# Mutations in an antibody Fv against an HTH cro/C1-type domain-containing protein

The antibody covers a surface of helices, short strands and loops on its target, an HTH cro/C1-type domain-containing protein. Small hydrophobic side chains lie there among charged residues and accessible backbone groups.

Target sequence: MWLTTEAFNVIVNRLKVYRAANGWTQQDLADRLGVTRQTIAAVENGKYSLSLKMAFDIAKAFGVQLQDVFQDADEKDK

Starting Fv: VH: QVQLQESGPGLVKPSQTLSLTCSFSGFSLSTSVGIHGWIRQPSGKGLEWLAYIGTQDGTLYNPSLKSRLTISKDTSKNQVSLKITSVTAADTAVYFCARLSVTGFDYWGQGTLVTVSS VL: DIQMTQSTSSLSASVGDRVTITCRASQRIDKNLAWYQQKPGKAVKLLIYYASNLESGVPSRFSGSGSGTDYTLTISSLQQEDFATYFCQQEYGPYFTFGQGTKLEIK

Computed backbone of the complex, before any changes:
């Protein structure tokens, strides 16, 4: 299955909120995930095609489940 | 089915501490995650977000209310609480607890009125 | 912080009318916007998230649109139960703010 630019742009997330609630900077989260700060900024702004592995790593860093942080904005049912 | 219910004192005197509790059903704070928050509405006015608390007990507060706010979570009672110190008449409002999900504040309590009066 | 402005505080309409409520953000929020319905004595109801997605259980006569700083909520054929106050809210975060509300009243 090919992800399009539109699919990348429609994934909503609460990453900024979870990060702020932990008192973490973008760099702090990047260090925990082994990525760049620019990658975290891109994810927060919906500009990053997120792999399943990375999505679970983010959720794990916050001690939450994947669907607590991310949702496909085109999904009509919860 | 998730349901939220606020509980509060109804009437509080100026300069005292206002304490509110939100009780959850159909959802466990100890095994599930979400961001839980408080929003208030003074009579005839708009909604004002106050605070939220996450699963790792991270907190964020509305900066306009400075450090008068304390949000806390008691997972054994399945409750989230808010305290507002040094209340004045400006703190008279209906207080809502709500859950923040990825889609927004998707579950709200029906609100509890708190009046600050001598 | 991000200010949300609903320029119309009150709007009169009749059952069957098409109604549009507007909301403007003080900066770009990139569709991070939700709409809520409030009726006295009832829990606030989420209607629309991410500017245009209907929350589960919301009637299809509700729709949202917009991008950047300018957003709208439309009710295509107003029903009796739709008379309420409608709030927009930025989801950009981390400090959430709401519009002042638009009260939709029966004409």
């Amino acid at each position: 299955m090919w992800l399009t630019t539109e699919a990348f742009n429609v994934i909503v997330n609460r990453l900024k909120v979870y990060r702020a609630a932990n008192g973490w900077t973008q760099q702090d989260l990047a260090d925990r995930l082994g990525v760049t700060r620019q990658t975290i900024a891109a994810v927060e702004n919906g500009k990053y095609s997120l792999s399943l592995k990375m999505a679970f790593d983010i959720a794990k860093a916050f001690g939450v489940q994947l669907q607590d942080v991310f949702q496909d904005a085109d999904e009509k049912d919860k | 089915q998730v349901q939220l219910q606020e509980s509060g004192p109804g009437l509080v005197k100026p300069s005292q501490t206002l304490s509110l509790t939100c009780s959850f059903s159909g959802f466990s704070l100890s095994t599930s995650v979400g961001i839980h928050g408080w929003i208030r509405q003074p009579s005839g006015k708009g909604l004002e977000w106050l605070a939220y608390i996450g699963t790792q007990d991270g907190t964020l507060y509305n900066p306009s209310l400075k450090s008068r706010l304390t949000i806390s979570k008691d997972t054994s009672k399945n409750q989230v609480s808010l305290k507002i110190t040094s209340v004045t008449a400006a703190d008279t409002a209906v207080y809502f607890c709500a859950r923040l999900s990825v889609t927004g504040f998707d579950y709200w309590g029906q609100g509890t009125l708190v009046t600050v009066s001598s | 912080d991000i200010q949300m402005t609903q320029s119309t505080s009150s709007l009169s309409a009749s059952v069957g009318d098409r109604v549009t409520i507007t909301c403007r953000a003080s900066q770009r929020i990139d569709k991070n916007l939700a709409w809520y319905q409030q009726k006295p004595g009832k829990a606030v109801k989420l209607l629309i998230y991410y500017a245009s997605n209907l929350e589960s259980g919301v009637p299809s006569r509700f729709s949202g649109s917009g991008s950047g700083t300018d957003y709208t909520l439309t009710i295509s054929s107003l029903q009796q139960e739709d008379f309420a106050t409608y709030f927009c809210q930025q989801e950009y975060g981390p400090y959430f703010t709401f519009g002042q509300g638009t009260k939709l009243e029966i004409k």

Structures and outcomes alike are computed rather than measured, with each mutation's effect inferred from a predicted interface. Numbering runs sequentially along each chain. Antibody residues carry VH or VL, and unprefixed residues belong to the target. Each variant is made from, and compared with, the best design so far, called the working design.

## VH G58A

VH G58, in CDR-H2, only grazes the target's A21 and N22. Alanine leaves predicted binding about the same and is not kept. Its methyl group rests against both residues, but VH Q56 loses a hydrogen bond to the F62 backbone, so gains and losses may cancel.

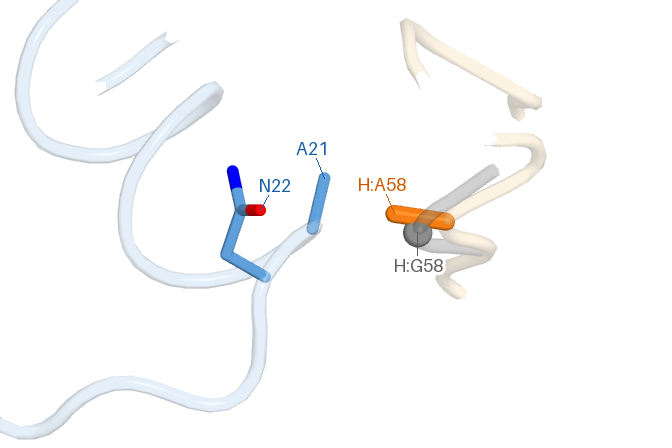
VH G58A beside A21 and N22, with the old side chain gray, the new one orange and target residues blue. Here and below, any dashes link polar atoms that lie close in one sampled model; the text counts only contacts that most of the models share.

## VH V33G

In CDR-H1, VH V33 lies against V64 and D68. Glycine is predicted to strengthen binding, and this variant becomes the working design. Contact with both residues fades, while VL Y92 gains a hydrogen bond from its backbone to K16. Removing the branched side chain may let the Fv settle more comfortably.

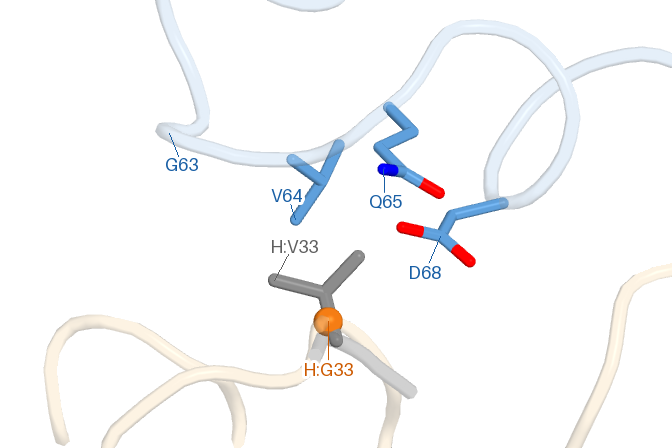
VH V33G with target G63, V64, Q65 and D68.

## VH Y52I

VH Y52 of CDR-H2 covers V17 and A21. With isoleucine, predicted binding weakens sharply, so tyrosine stays. The replacement scarcely reaches V17 and loses A21, suggesting that the ring's reach is needed to cover this hydrophobic patch. New salt bridges elsewhere, to K76 and D77, do not compensate.

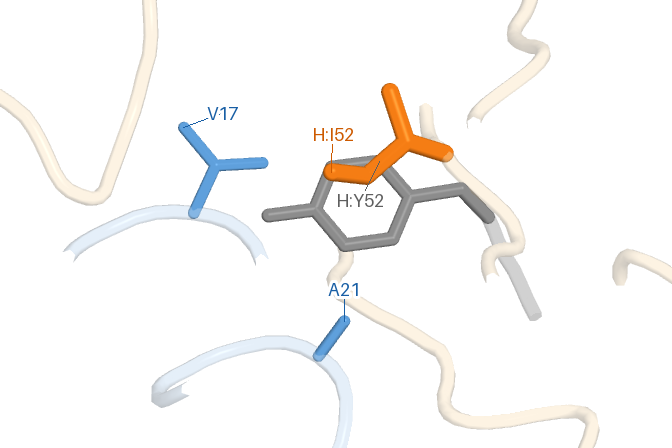
VH Y52I with target V17 and A21.

## VL P94Y

VL P94, in CDR-L3, sits against K16 and A20. Tyrosine is predicted to weaken binding and is set aside. It keeps both contacts and adds a hydrogen bond to R19, so the contacts do not explain the loss. Proline may help by restraining the loop.

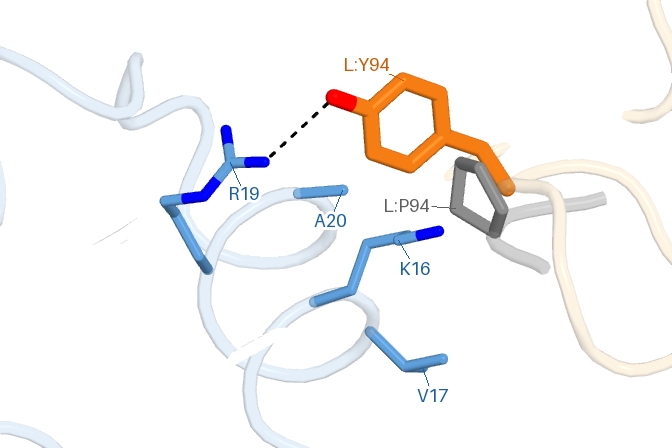
VL P94Y with target K16, V17, R19 and A20.

## VL Y50P

The CDR-L2 residue VL Y50 touches V10 and V12. Proline weakens modelled binding and is dropped. It reaches only V12, and nearby VL N53 loses contact with A73. A smaller side chain and a constrained backbone could both contribute.

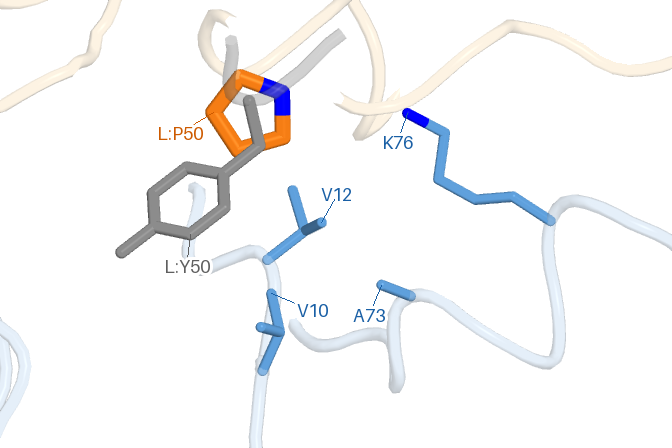
VL Y50P with target V10, V12, A73 and K76.

## VH Q56I, VH V102E and VL Y92M

VH Q56 hydrogen-bonds to the backbone of A61 and F62. VH V102, in CDR-H3, nestles among V12, N13, R14, F70 and Q71, and the VL Y92 backbone bonds to K16. Together the three mutations are predicted to weaken binding greatly, and none is kept. The variant cannot be placed reliably on the target. Burying a glutamate where valine fits could be costly, but that mutation is not tested alone.

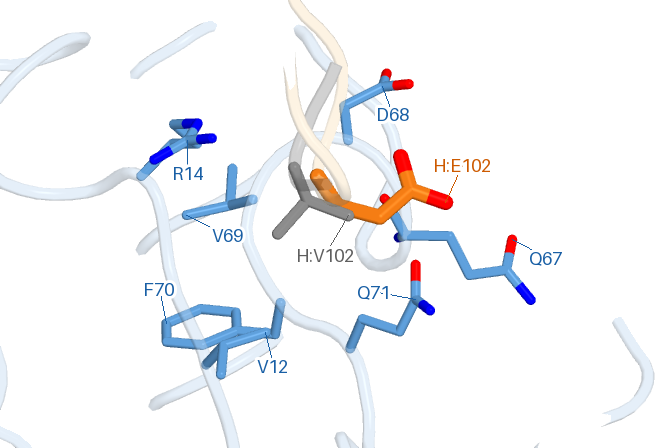
VH V102E laid onto the working design's pose, near target V12, R14 and Q67 through Q71.

## VH G58N

Asparagine replaces VH G58, which just brushes A21. Predicted binding is far weaker, and glycine remains. No dependable pose emerges to show why. Since alanine is tolerated, the position may accept a methyl group but not a larger, polar amide.

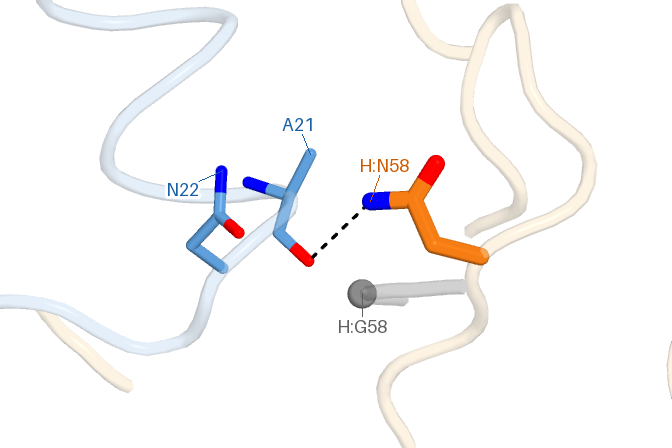
VH G58N with target A21 and N22.

## VH G34Y, VH I35W and VL Y92W

In CDR-H1, VH G34 skims Y18 and V64, and VH I35 rests on V17 and Y18. VL Y92 bonds to K16 through its backbone. The three aromatic replacements weaken predicted binding and are not carried forward.

VH Y34 hydrogen-bonds to D77, VH W35 adds A21, and VL W92 adds N45. However, the pose shifts, and CDR-H2 loses its hydrogen bonds to A61 and F62 and its contact with V64. The combined bulk may push the Fv out of a better fit.

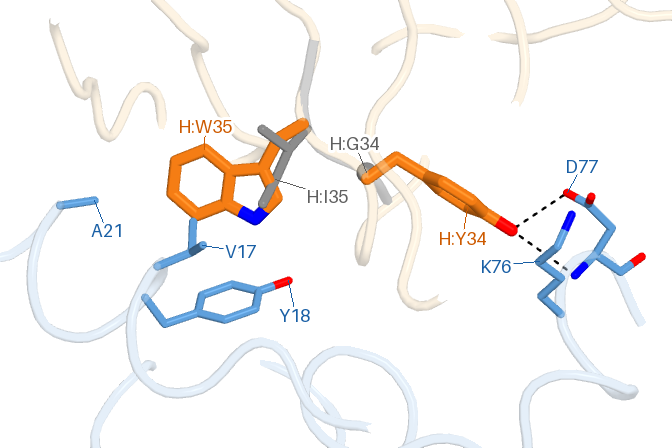
VH I35W and VH G34Y near target V17, Y18, A21, K76 and D77, with the old binder laid onto the new pose.

## VH I35V

This mutation removes one carbon from VH I35, which meets V17 and Y18. Binding is predicted to weaken, so isoleucine stays. Valine touches Y18 and A21 but no longer V17. Although VH L100 picks up V17, reaching it from VH position 35 seems to matter.

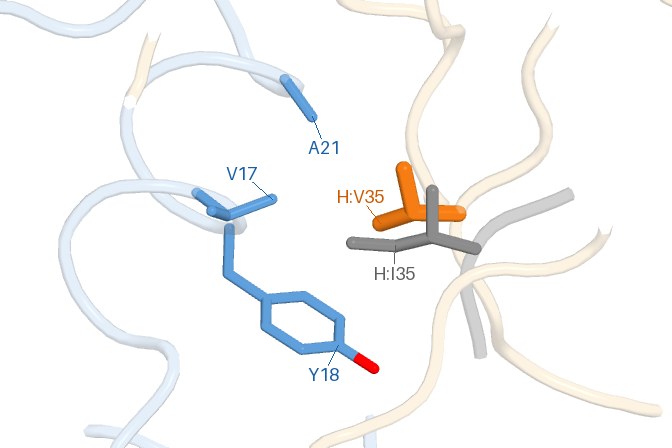
VH I35V with target V17, Y18 and A21.

## VH V102A, VL Y50F and VL G93P

VH V102 sits among V12, N13, R14, F70 and Q71, VL Y50 covers V10 and V12, and VL G93 lightly touches K16. The combination lowers predicted affinity and is discarded.

VH A102 keeps its backbone bond to R14 and adds one to D68, but packs only against V69 and F70. VL F50 loses V10. VL P93 meets K16 and V17, while hydrogen bonds to A21, A61 and K16 disappear elsewhere. These losses may outweigh the gains, though no single mutation can be blamed.

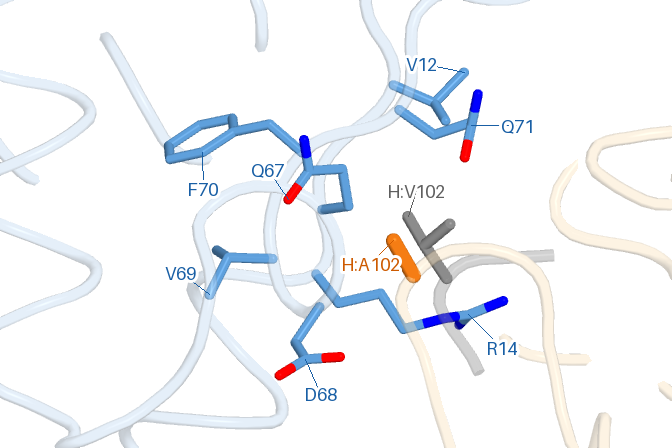
VH V102A with target V12, R14 and Q67 through Q71.

## VH Q56I, VH T59I and VH V102H

VH Q56 bonds to the A61 and F62 backbone, VH T59 pairs backbone to backbone with A21, and VH V102 occupies its niche beside R14. A large weakening of binding is predicted, and the working design stands. Without a trustworthy pose, lost glutamine hydrogen bonds and crowding by histidine are only possible explanations.

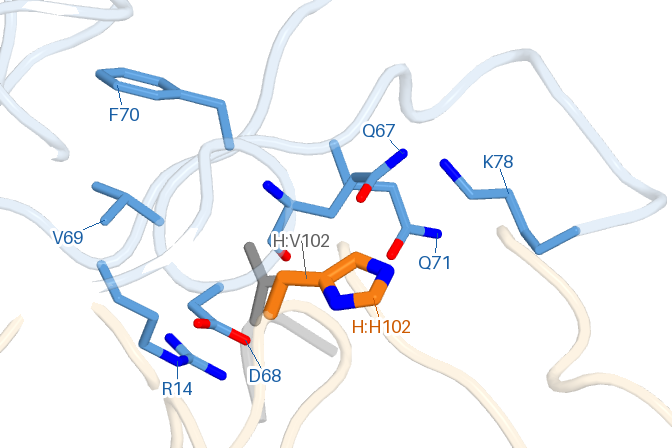
VH V102H laid onto the working design's pose, near target R14, Q67 through Q71 and K78.

## VH T55Q, VL N53Y and VL E55D

VH T55 touches V64 and hydrogen-bonds to the F62 backbone. In CDR-L2, VL N53 touches A73, and VL E55 has no consistent partner. This set is predicted to strengthen binding, and all three mutations enter the working design.

VH Q55 keeps V64 but gives up the hydrogen bond. VL Y53 spreads over A73 and D74, VL D55 forms a salt bridge with K76, and framework residue VL Y49 meets A73. A better hold on the target's C-terminal loop is a plausible cause, though the individual contributions are unresolved.

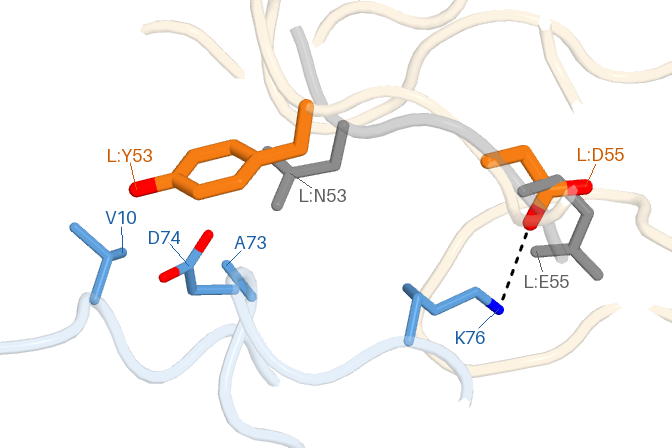
VL N53Y and VL E55D with target V10, A73, D74 and K76.

## VH I35L, VH Q55D and VH S101G

VH I35 contacts V17 and Y18, VH Q55 contacts V64, and the VH S101 backbone bonds to R14. Predicted binding hardly moves, and the set is not adopted. All those contacts survive. VH D55 lies near the like-charged D68, a cost perhaps offset by a new salt bridge from VH D106 to K76.

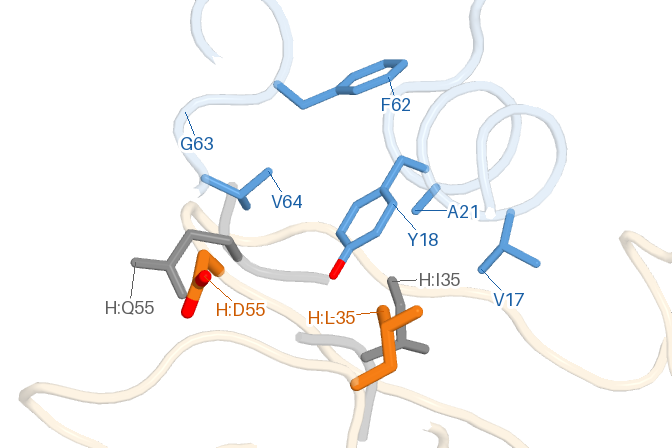
VH I35L and VH Q55D with target V17, Y18, A21 and F62 through V64.

## VL Y92W

VL Y92, in CDR-L3, hydrogen-bonds to K16 through its backbone. Tryptophan alone makes no appreciable difference to modelled binding, so tyrosine is retained. The bond persists, probably because either aromatic residue supports the same backbone position.

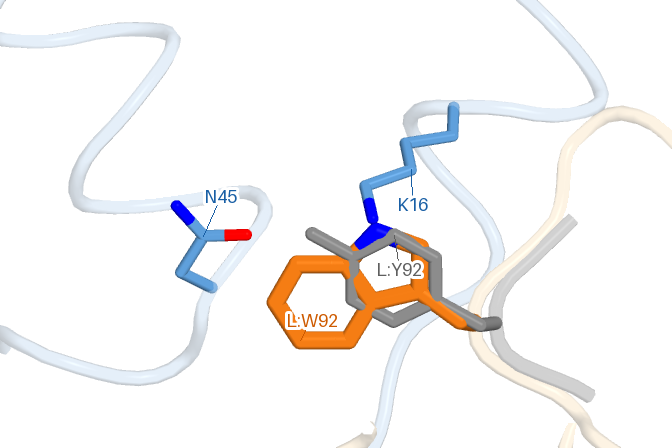
VL Y92W with target K16 and N45.

## VH I35Y

Tyrosine takes the place of VH I35 against V17 and Y18. Binding is predicted to stay about level, leaving the working design unchanged. The ring keeps both contacts and adds A21, but VH T59 loses its backbone bond to A21, and CDR-H2 loses packing against F62 and V64. The extra reach may come at that loop's expense.

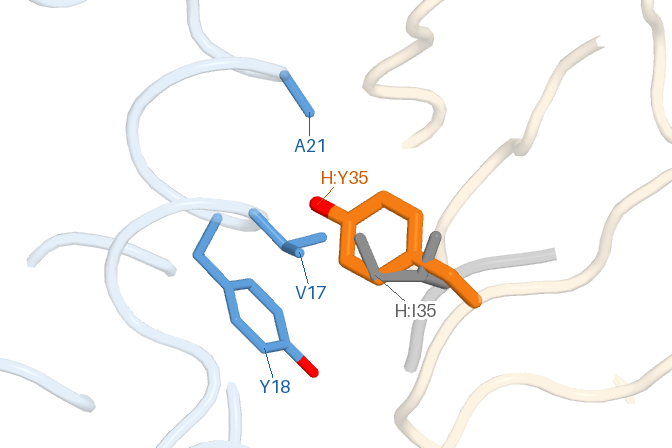
VH I35Y with target V17, Y18 and A21.

## VH V102H

In the working design, VH V102 is surrounded by V12, N13, R14, D68, V69 and Q71. Histidine by itself is predicted to weaken binding severely and is rejected. No reliable pose results. The larger, more polar ring probably fits this enclosed site poorly, which could also account for the earlier triple variant containing it.

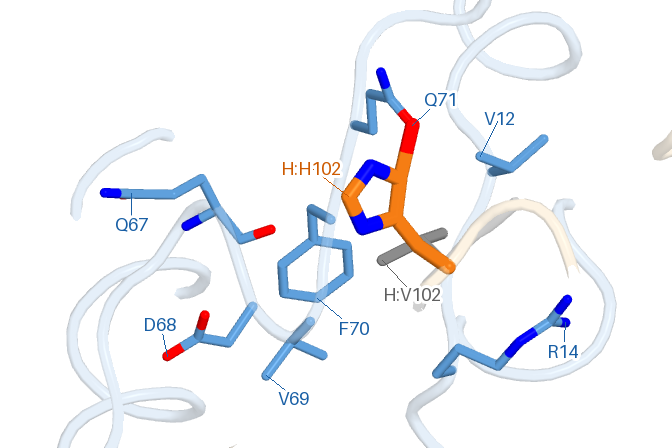
VH V102H with target V12, R14 and Q67 through Q71.

## VH G54T

VH G54, in CDR-H2, makes no lasting contact with the target. Threonine strengthens predicted binding and joins the working design. It packs against Y18, while VH Q56 trades packing against F62 for a hydrogen bond to the G63 backbone. The small side chain likely fills unused space beside the target's ring.

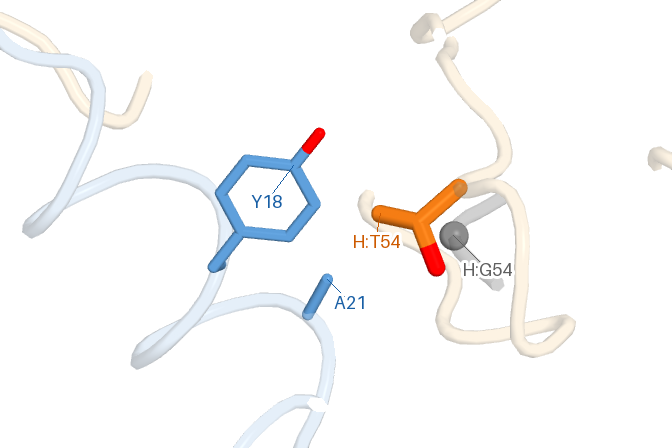
VH G54T with target Y18 and A21.

## The resulting design

The best design overall carries VH V33G, VH G54T, VH T55Q, VL N53Y and VL E55D. It is predicted to bind far more strongly than the starting Fv, and its interface is modelled with confidence.

Final Fv: VH: QVQLQESGPGLVKPSQTLSLTCSFSGFSLSTSGGIHGWIRQPSGKGLEWLAYITQQDGTLYNPSLKSRLTISKDTSKNQVSLKITSVTAADTAVYFCARLSVTGFDYWGQGTLVTVSS VL: DIQMTQSTSSLSASVGDRVTITCRASQRIDKNLAWYQQKPGKAVKLLIYYASYLDSGVPSRFSGSGSGTDYTLTISSLQQEDFATYFCQQEYGPYFTFGQGTKLEIK

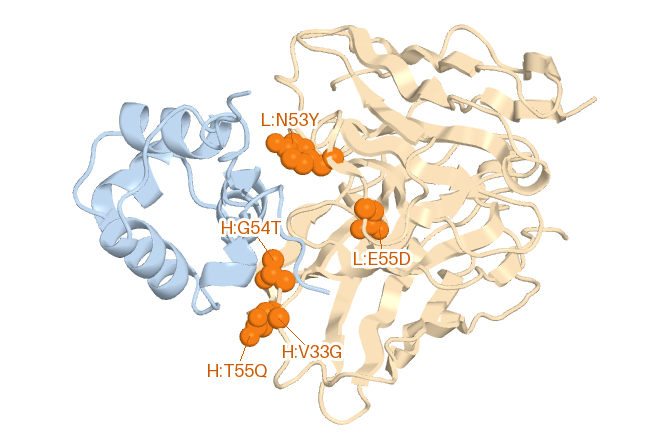
The final complex, with the target pale blue, the binder pale orange and side chains that differ from the start as orange spheres.

## What this target wants from a binder

The predictions favor a compact hydrophobic residue, VH V102, in the niche beside R14, with VL E91 supplying a salt bridge to that arginine. Over V17 and Y18, they favor aromatic VH Y52, small VH T54, and a side chain at VH position 35 long enough to reach V17. Glycine is preferred to valine at VH position 33, and VL Y50 and VL P94 fare better than the replacements tried.

Around this core, the best modelled interface has CDR-H2 hydrogen bonds to the target backbone, aromatic VL Y53 over A73 and D74, and acidic VL D55 near K76 and K78. The evidence for these two VL residues comes only jointly with VH Q55.

The predictions argue most strongly against VH V102H, VH Y52I and VH G58N. They also caution against adding bulk merely to gain contacts, particularly where existing backbone hydrogen bonds are lost in exchange.